# Designing a minibinder against DNA-binding protein HU

The target was DNA-binding protein HU from Rhodobacterales, or possibly one domain of it.

Target sequence: MGKLNYSGLIRAIAEETSQSQEAVKAVLSALTEQIIKAAEGGSDTTIPGLGVFKRSERAARKGRNPSTGVEIEIAASSSLSFKPAKAAKDRLNA

Starting binder sequence: SISEEQKEEMVGFLGLPLVEAAKHKDKRAKEIVEETVEAMEKANTVDEIADAFNEGMEAIAAEP

Co-folded model of the target and the binder:
């Protein structure tokens, strides 16, 4: 888990808030779970200045089994998606 | 363009839901997390980072 700059993010937040890295990690894990849980329930999570996490749907469609060539039904699916806020784009794309 | 420091922080944060989505899935899902992070690190704009994230999340959701 946390293979990237995750530990760097934790460290920066811990310093800024005067919290332990362990406490920050617990909060970030809880935040992540809540964002996913909200999306599973059909609710958006808006993080001001950053963006919106939401449930995204892929419609059911026809496909083809590449091994046999037989037409198959590809079920609708859903996933978590992120739409950046204008403020984030303005700040980070400047 | 985006500064390297700002990109690292955004990729780090967006990595959290990627890892959680793959947590109880097969090895391929975890490889997709790594591929997605790599794509986000190579992106030049916030929109490109978001597109890579969204594609990665869709691919993970499709894994058993």
């Amino acid at each position: 888990m946390g293979k990237l700059n995750y530990s760097g993010l934790i460290r920066a937040i811990a310093e800024e808030t005067s919290q332990s890295q362990e406490a920050v990690k617990a909060v970030l894990s809880a935040l992540t779970e809540q964002i996913i849980k909200a999306a599973e329930g059909g609710s958006d999570t808006t993080i001001p200045g950053l963006g919106v996490f939401k449930r995204s749907e892929r419609a059911a469609r026809k496909g083809r089994n590449p091994s046999t060539g037989v037409e198959i039904e590809i079920a609708a699916s859903s996933s978590l998606s992120f739409k950046p806020a204008k403020a984030a784009k303005d700040r980070l794309n400047a | 363009s985006i500064s390297e420091e700002q990109k690292e922080e955004m990729v780090g944060f967006l990595g959290l839901p990627l890892v959680e989505a793959a947590k109880h899935k097969d090895k391929r899902a975890k490889e997709i997390v790594e591929e997605t992070v790599e794509a986000m690190e190579k992106a030049n704009t916030v929109d490109e980072i978001a597109d890579a994230f969204n594609e990665g999340m869709e691919a993970i959701a499709a894994e058993p």

Every structure and outcome here reflects a computed view of the interface, not a laboratory measurement.

Design 1. The binder with E20Q was predicted to be a hit comparable to the starting design, which remained the current lead. Glutamate and glutamine both rested against target I36 from this helix 1 position, so that contact did not seem to need the negative charge.

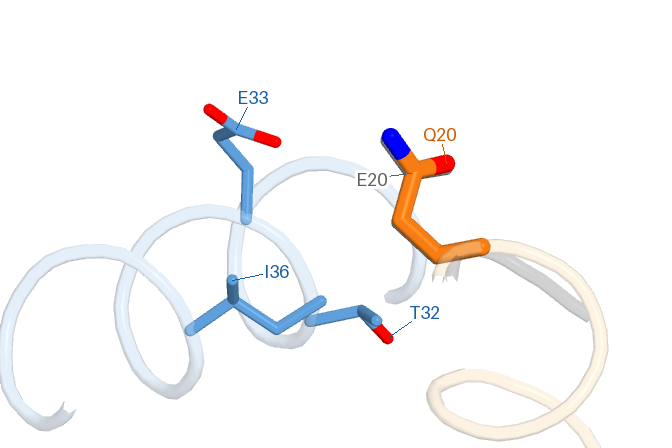
E20Q beside target T32, E33 and I36, with the old side chain in gray, the new one in orange and target residues in blue. The close-ups each come from a single predicted structure, whose polar contacts are dashed; the text counts only contacts that most of the models share.

Design 2. The binder was altered by E8D, and its predicted grip stayed about as it was. In helix 1, E8 had leaned on target N5, which the shorter aspartate only grazed. That contact was probably worth little, and the replacement was not kept.

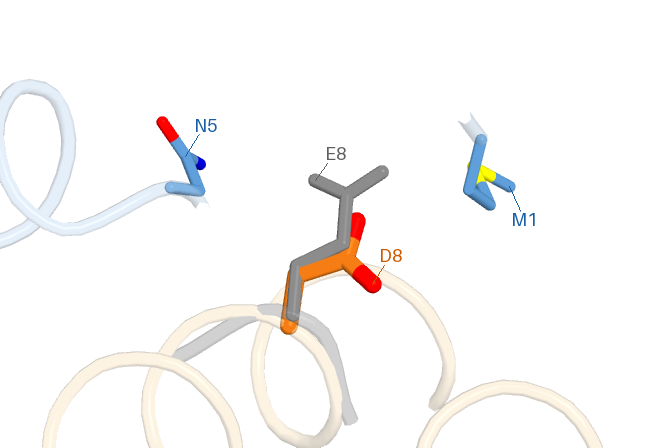
E8D with target M1 and N5.

Design 3. E20A had no appreciable effect on predicted binding and was set aside. Where glutamate had lain against target I36, alanine scarcely reached T32 or I36. Losing most of the side chain cost so little that E20 seemed to offer no real net benefit.

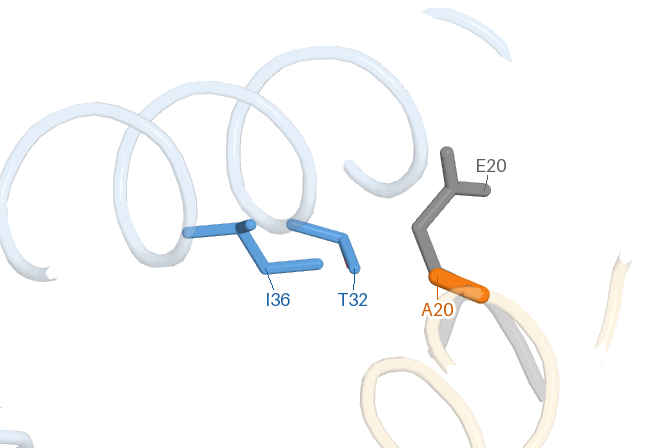
E20A with target T32 and I36.

Design 4. The binder with F13L, V37W and V46Q was predicted to be a far weaker hit than the current lead. Binder F13, in helix 1, had nestled among target L9, L31, I47, L50 and F53. V37, in helix 2, had touched target L4, while V46, in helix 3, had met target P84, K89, L92 and N93. The variant could not be placed reliably on the target. A smaller side chain at 13, extra bulk at 37 or a polar group at 46 could each have spoiled hydrophobic packing, but none was tested alone.

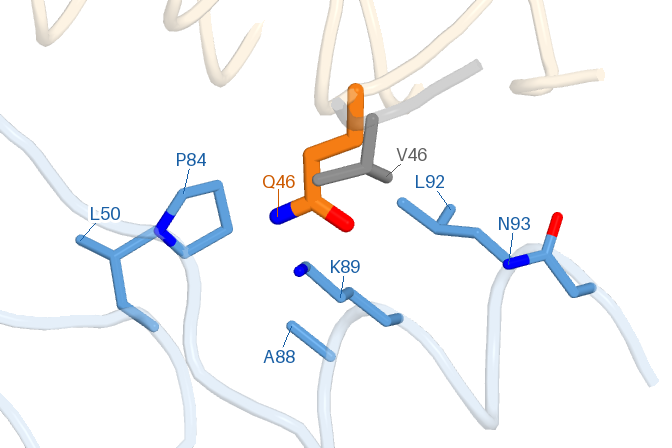
V46Q with target L50, P84, A88, K89, L92 and N93.

Design 5. The binder was altered by P17I, and its predicted grip tightened. The helix 1 proline had contacted target T32 and L80, whereas isoleucine reached target T32, I36 and F53. Its branched hydrocarbon probably suited this largely nonpolar patch, and removing proline may also have adjusted the helix. Nearby, binder L16 shifted from target T32 to L28, and binder E20 came up against target E33. This design became the current lead.

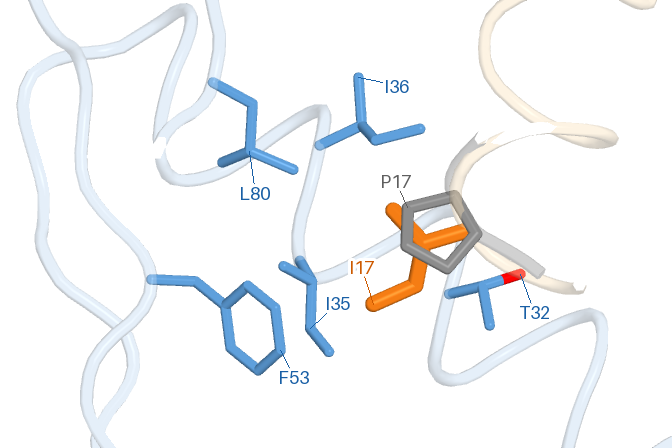
P17I with target T32, I35, I36, F53 and L80.

Design 6. F53L weakened predicted binding. The binder's F53, in helix 3, had lain against two target rings, F53 and F82, and leucine retained only F82. Binder L14 also lost its contact with target F82. A broad aromatic ring apparently filled this site better than a smaller aliphatic group.

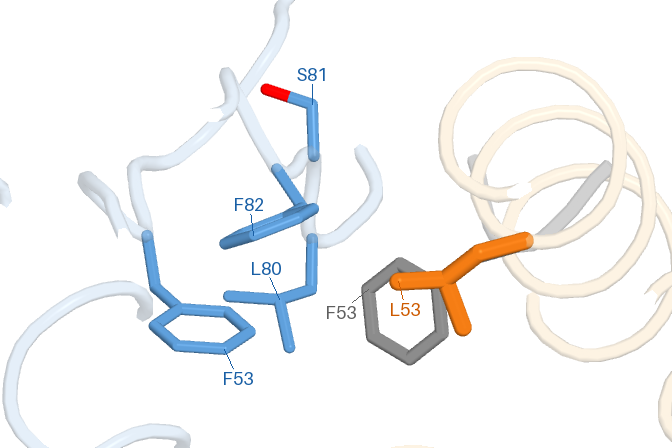
Binder F53L with target F53, L80, S81 and F82.

Design 7. With E34Q, the binder was a predicted hit on a par with the current lead, which was retained. In helix 2, E34 had only brushed target K3, and glutamine made no lasting contact. Opposite charges can attract, but this pair seemed too loosely associated to matter.

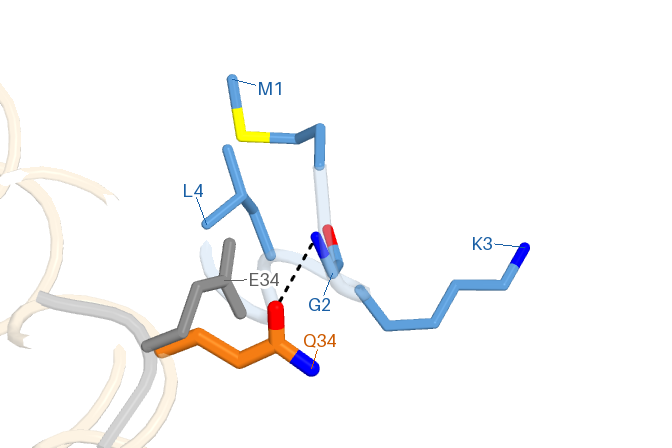
E34Q with target M1, G2, K3 and L4.

Design 8. The binder was altered by E8P, M10I and F53Y, and its modelled grip loosened. Position 8 had no stable contact before or after, and position 10, also in helix 1, stayed against target L92. Tyrosine at 53 lay along target L80, S81 and F82 and hydrogen-bonded to the L80 backbone, but it lost target F53, just as leucine had. That shared loss was a plausible cause, although proline could also have disturbed helix 1 and the replacements were not separated.

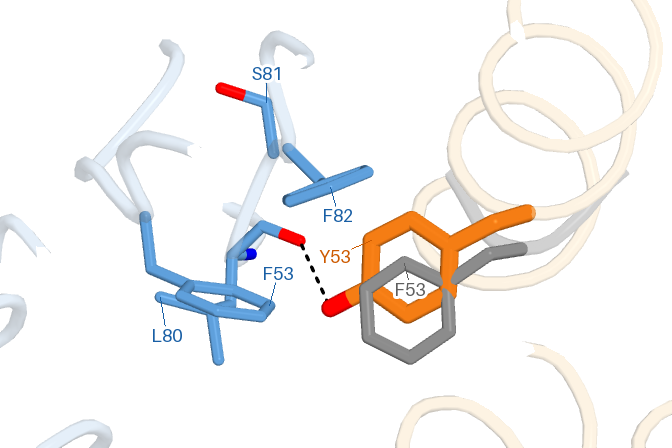
Binder F53Y with target F53, L80, S81 and F82.

Design 9. V46I, A50G and N54D, all in helix 3, together weakened predicted binding. Isoleucine added target A88, but the backbone hydrogen bond from position 46 to target N93 disappeared. Alanine had sat against target F82 and P84, whereas glycine hardly reached F82. Aspartate preserved the contacts of N54 and added a salt bridge to target K83. The lost contacts, or glycine's tendency to destabilize helices, may have outweighed these gains.

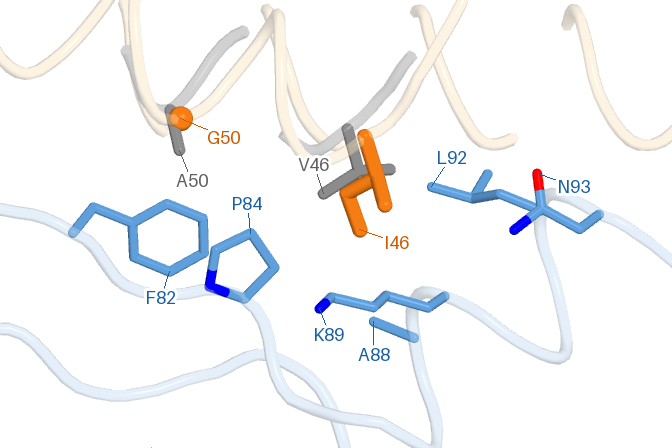
V46I and A50G with target F82, P84, A88, K89, L92 and N93.

Design 10. The binder with N54S was computed to be a far weaker hit than the current lead. Asparagine had rested on target S81 and hydrogen-bonded to the backbone of F82, in a target strand. Serine was perhaps too short to make that bond, though the variant gave no dependable complex to inspect. As a lone replacement, it pointed directly to the importance of position 54.

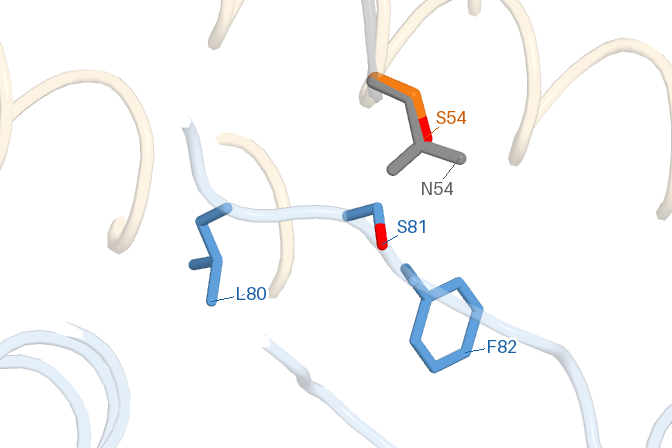
N54S with target L80, S81 and F82.

Design 11. The binder was altered by L16I, and its predicted hold loosened. From helix 1, leucine had spanned target Y6 and L28, while isoleucine reached only Y6. The two are equal in size, but isoleucine branches closer to the backbone, so shape probably made the difference.

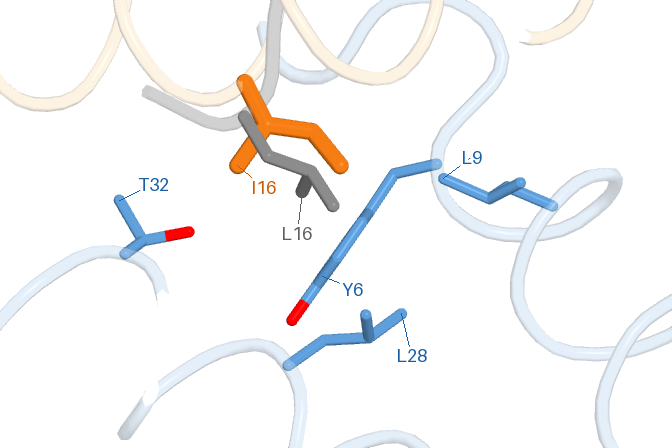
L16I with target Y6, L9, L28 and T32.

Design 12. E8V, F13Y and I17V together weakened predicted binding. Position 8 again had no stable partner. Tyrosine at 13 gained target L9 and a hydrogen bond to T32 but gave up target L31, I47 and L50, as though its hydroxyl had steered the ring away from the hydrophobic pocket. Valine at 17 kept target T32 and lost target I36 and F53. Either loss of nonpolar packing could have contributed.

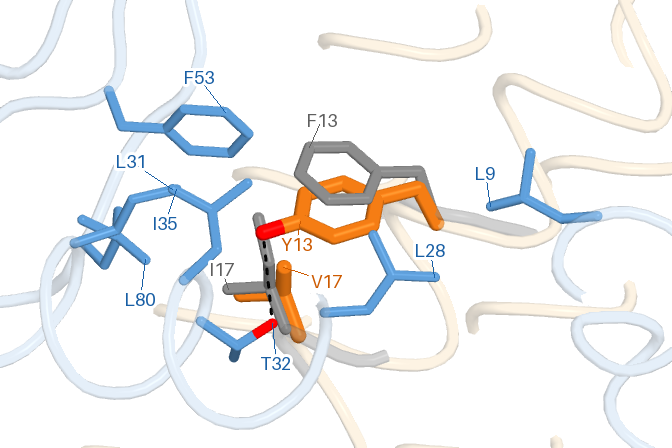
F13Y and I17V with target L9, L28, L31, T32, I35, F53 and L80.

Design 13. The binder with E8K was predicted to be a hit comparable to the current lead and was not carried forward. Neither glutamate nor lysine engaged the target consistently, which probably explained why reversing the charge mattered so little.

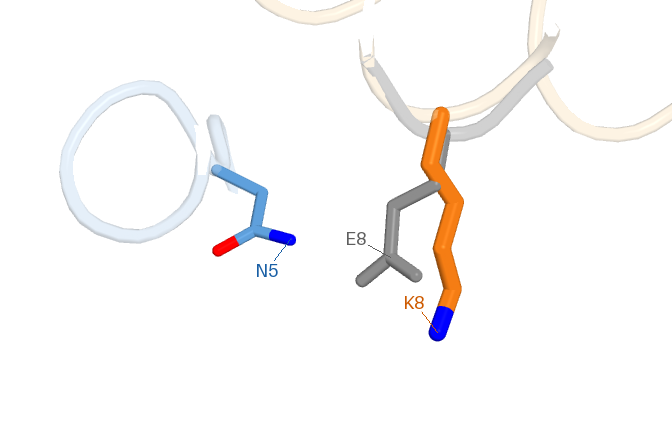
E8K with target N5.

Design 14. The binder was altered by Q6I, and its computed grip was essentially unchanged. Both side chains met target L92 from helix 1. Making this contact more hydrophobic brought no evident benefit, and Q6 stayed.

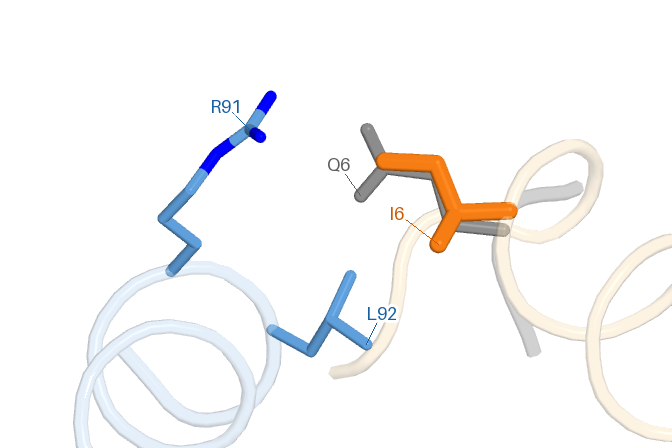
Q6I with target R91 and L92.

Design 15. E9P, E20Q and A62L together improved predicted binding, and all three passed into the current lead. Position 9, in helix 1, only skimmed target L9 before and after. Binder E20 had sat close to the like-charged target E33, and glutamine replaced that likely repulsion with a hydrogen bond. In helix 3, leucine at 62 reached target S77, where alanine had no regular partner. E20Q had been neutral in design 1, but that was before P17I brought position 20 against target E33. The new setting may have made it useful, although no single replacement could be credited.

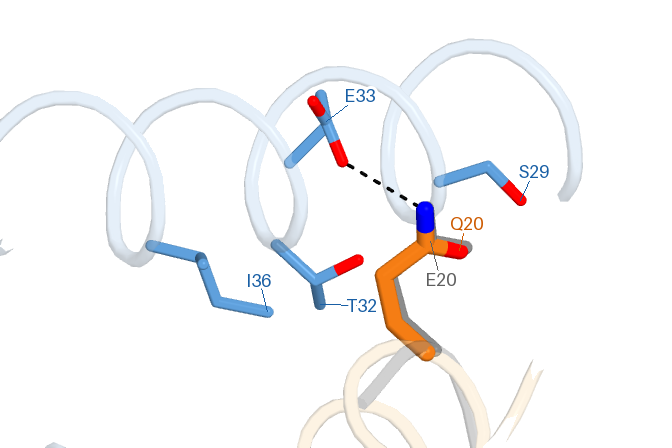
E20Q with target S29, T32, E33 and I36.

Design 16. E8R had no clear effect on predicted binding and was not kept. Arginine, like glutamate, found no persistent partner on the target. A contact appeared between binder E34 and target M1 without apparent benefit.

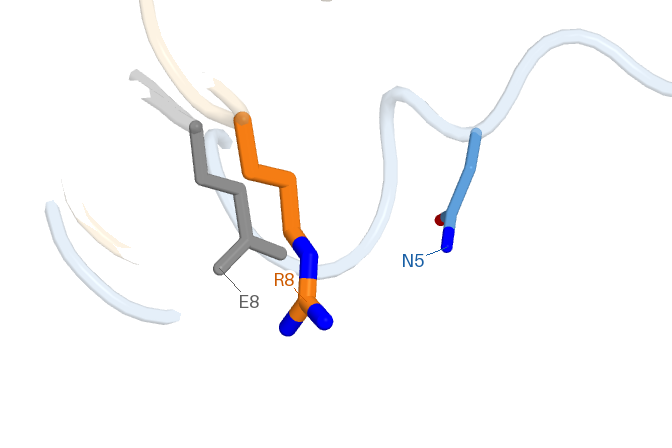
E8R with target N5.

Design 17. The binder with P9I, L14V and M57F was predicted to be a far weaker hit than the current lead. P9 had made only glancing contact, but L14, in helix 1, had pressed against target F53 and F82, and M57, in helix 3, against target L80. No trustworthy arrangement emerged for the variant. Valine may have fallen short of the rings, or a rigid phenylalanine may have fitted poorly in place of flexible methionine, but the cause remained unresolved.

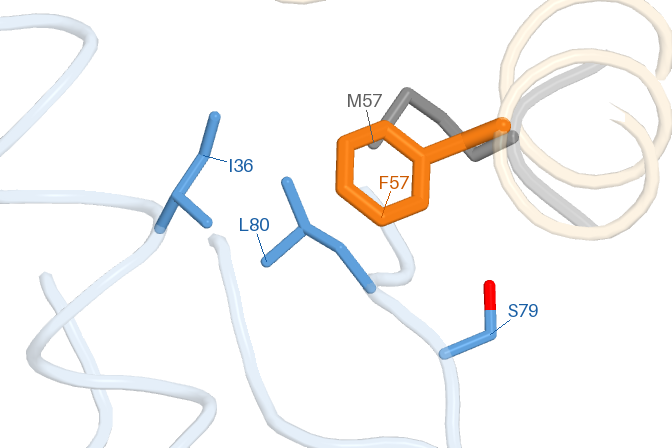
M57F with target I36, S79 and L80.

Design 18. The binder was altered by D47Q, and its predicted grip held about level, so D47 stayed. This helix 3 aspartate had formed a salt bridge with target K89, whereas glutamine only grazed target P84 and K89. The backbone hydrogen bond from binder V46 to target N93 also vanished, suggesting that both polar contacts were dispensable.

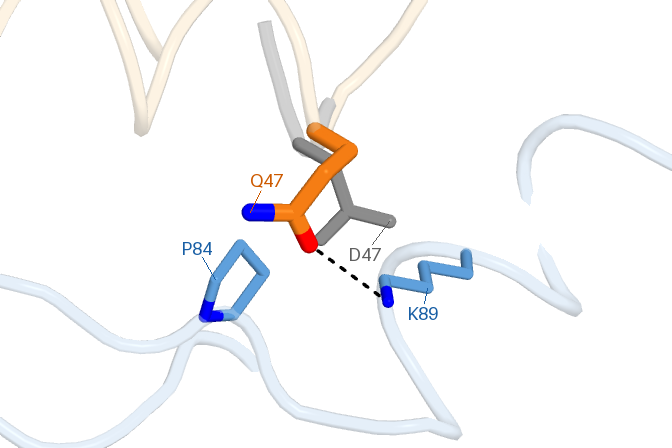
D47Q with target P84 and K89.

Design 19. A50P greatly improved predicted binding and joined the current lead. Alanine had touched target F82 and P84, and proline touched only P84, so the local contacts did not explain the gain. Farther away, binder S3 formed a backbone-to-backbone hydrogen bond with target L92, and binder Q6 met and hydrogen-bonded to target R91. Meanwhile, binder V46 lost target P84 and N93, and D47 lost its salt bridge. Proline often disrupts a helix, but here it may have reshaped helix 3 and changed how the binder sat.

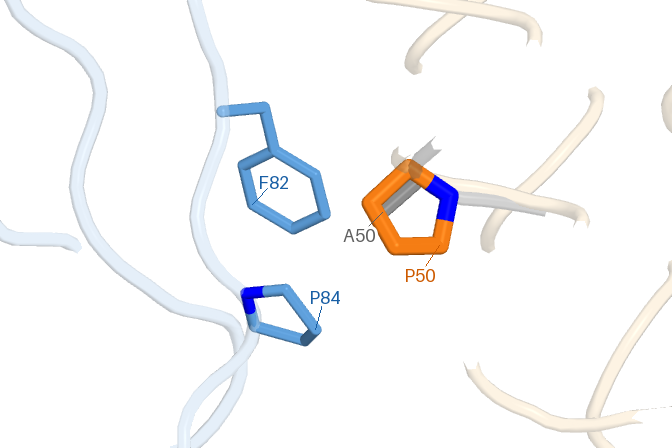
A50P with target F82 and P84.

Design 19 was the best overall. It carried E9P, P17I, E20Q, A50P and A62L, had a confidently modelled interface, and was predicted to bind far better than the starting design.

Final binder sequence: SISEEQKEPMVGFLGLILVQAAKHKDKRAKEIVEETVEAMEKANTVDEIPDAFNEGMEAIALEP

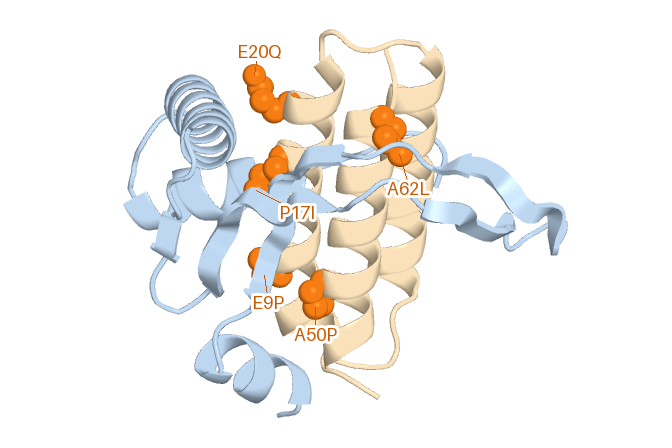
The whole final complex, with the target in pale blue, the binder in pale orange and side chains that differ from the start as orange spheres.

Against this target, the predictions favored a closely fitted hydrophobic face on binder helices 1 and 3. Phenylalanine at 13 occupied the pocket around target L31, I35, I47, L50 and F53, and phenylalanine at 53 met target F53 and F82. Leucine suited position 16, beside target Y6 and L28, while isoleucine suited 17, beside target T32, I36 and F53. Binder M10, L14, V37, V46 and M57 supplied further packing, although none was tested alone.

The predictions also favored asparagine at 54, bonded to the backbone of target F82, and proline at 50, against target P84. Less certainly, they favored a neutral glutamine at 20 beside target E33, which arrived together with P9 and L62. Single replacements at binder positions 6, 8, 34 and 47 made little difference. The changes to avoid were shortening N54 to serine, reducing binder F53 to leucine and moving the branch of L16. Tyrosine at 13 or 53 and glycine at 50 were also suspect, since they appeared only in combinations predicted to bind more weakly, despite the new hydrogen bonds or salt bridge those designs gained.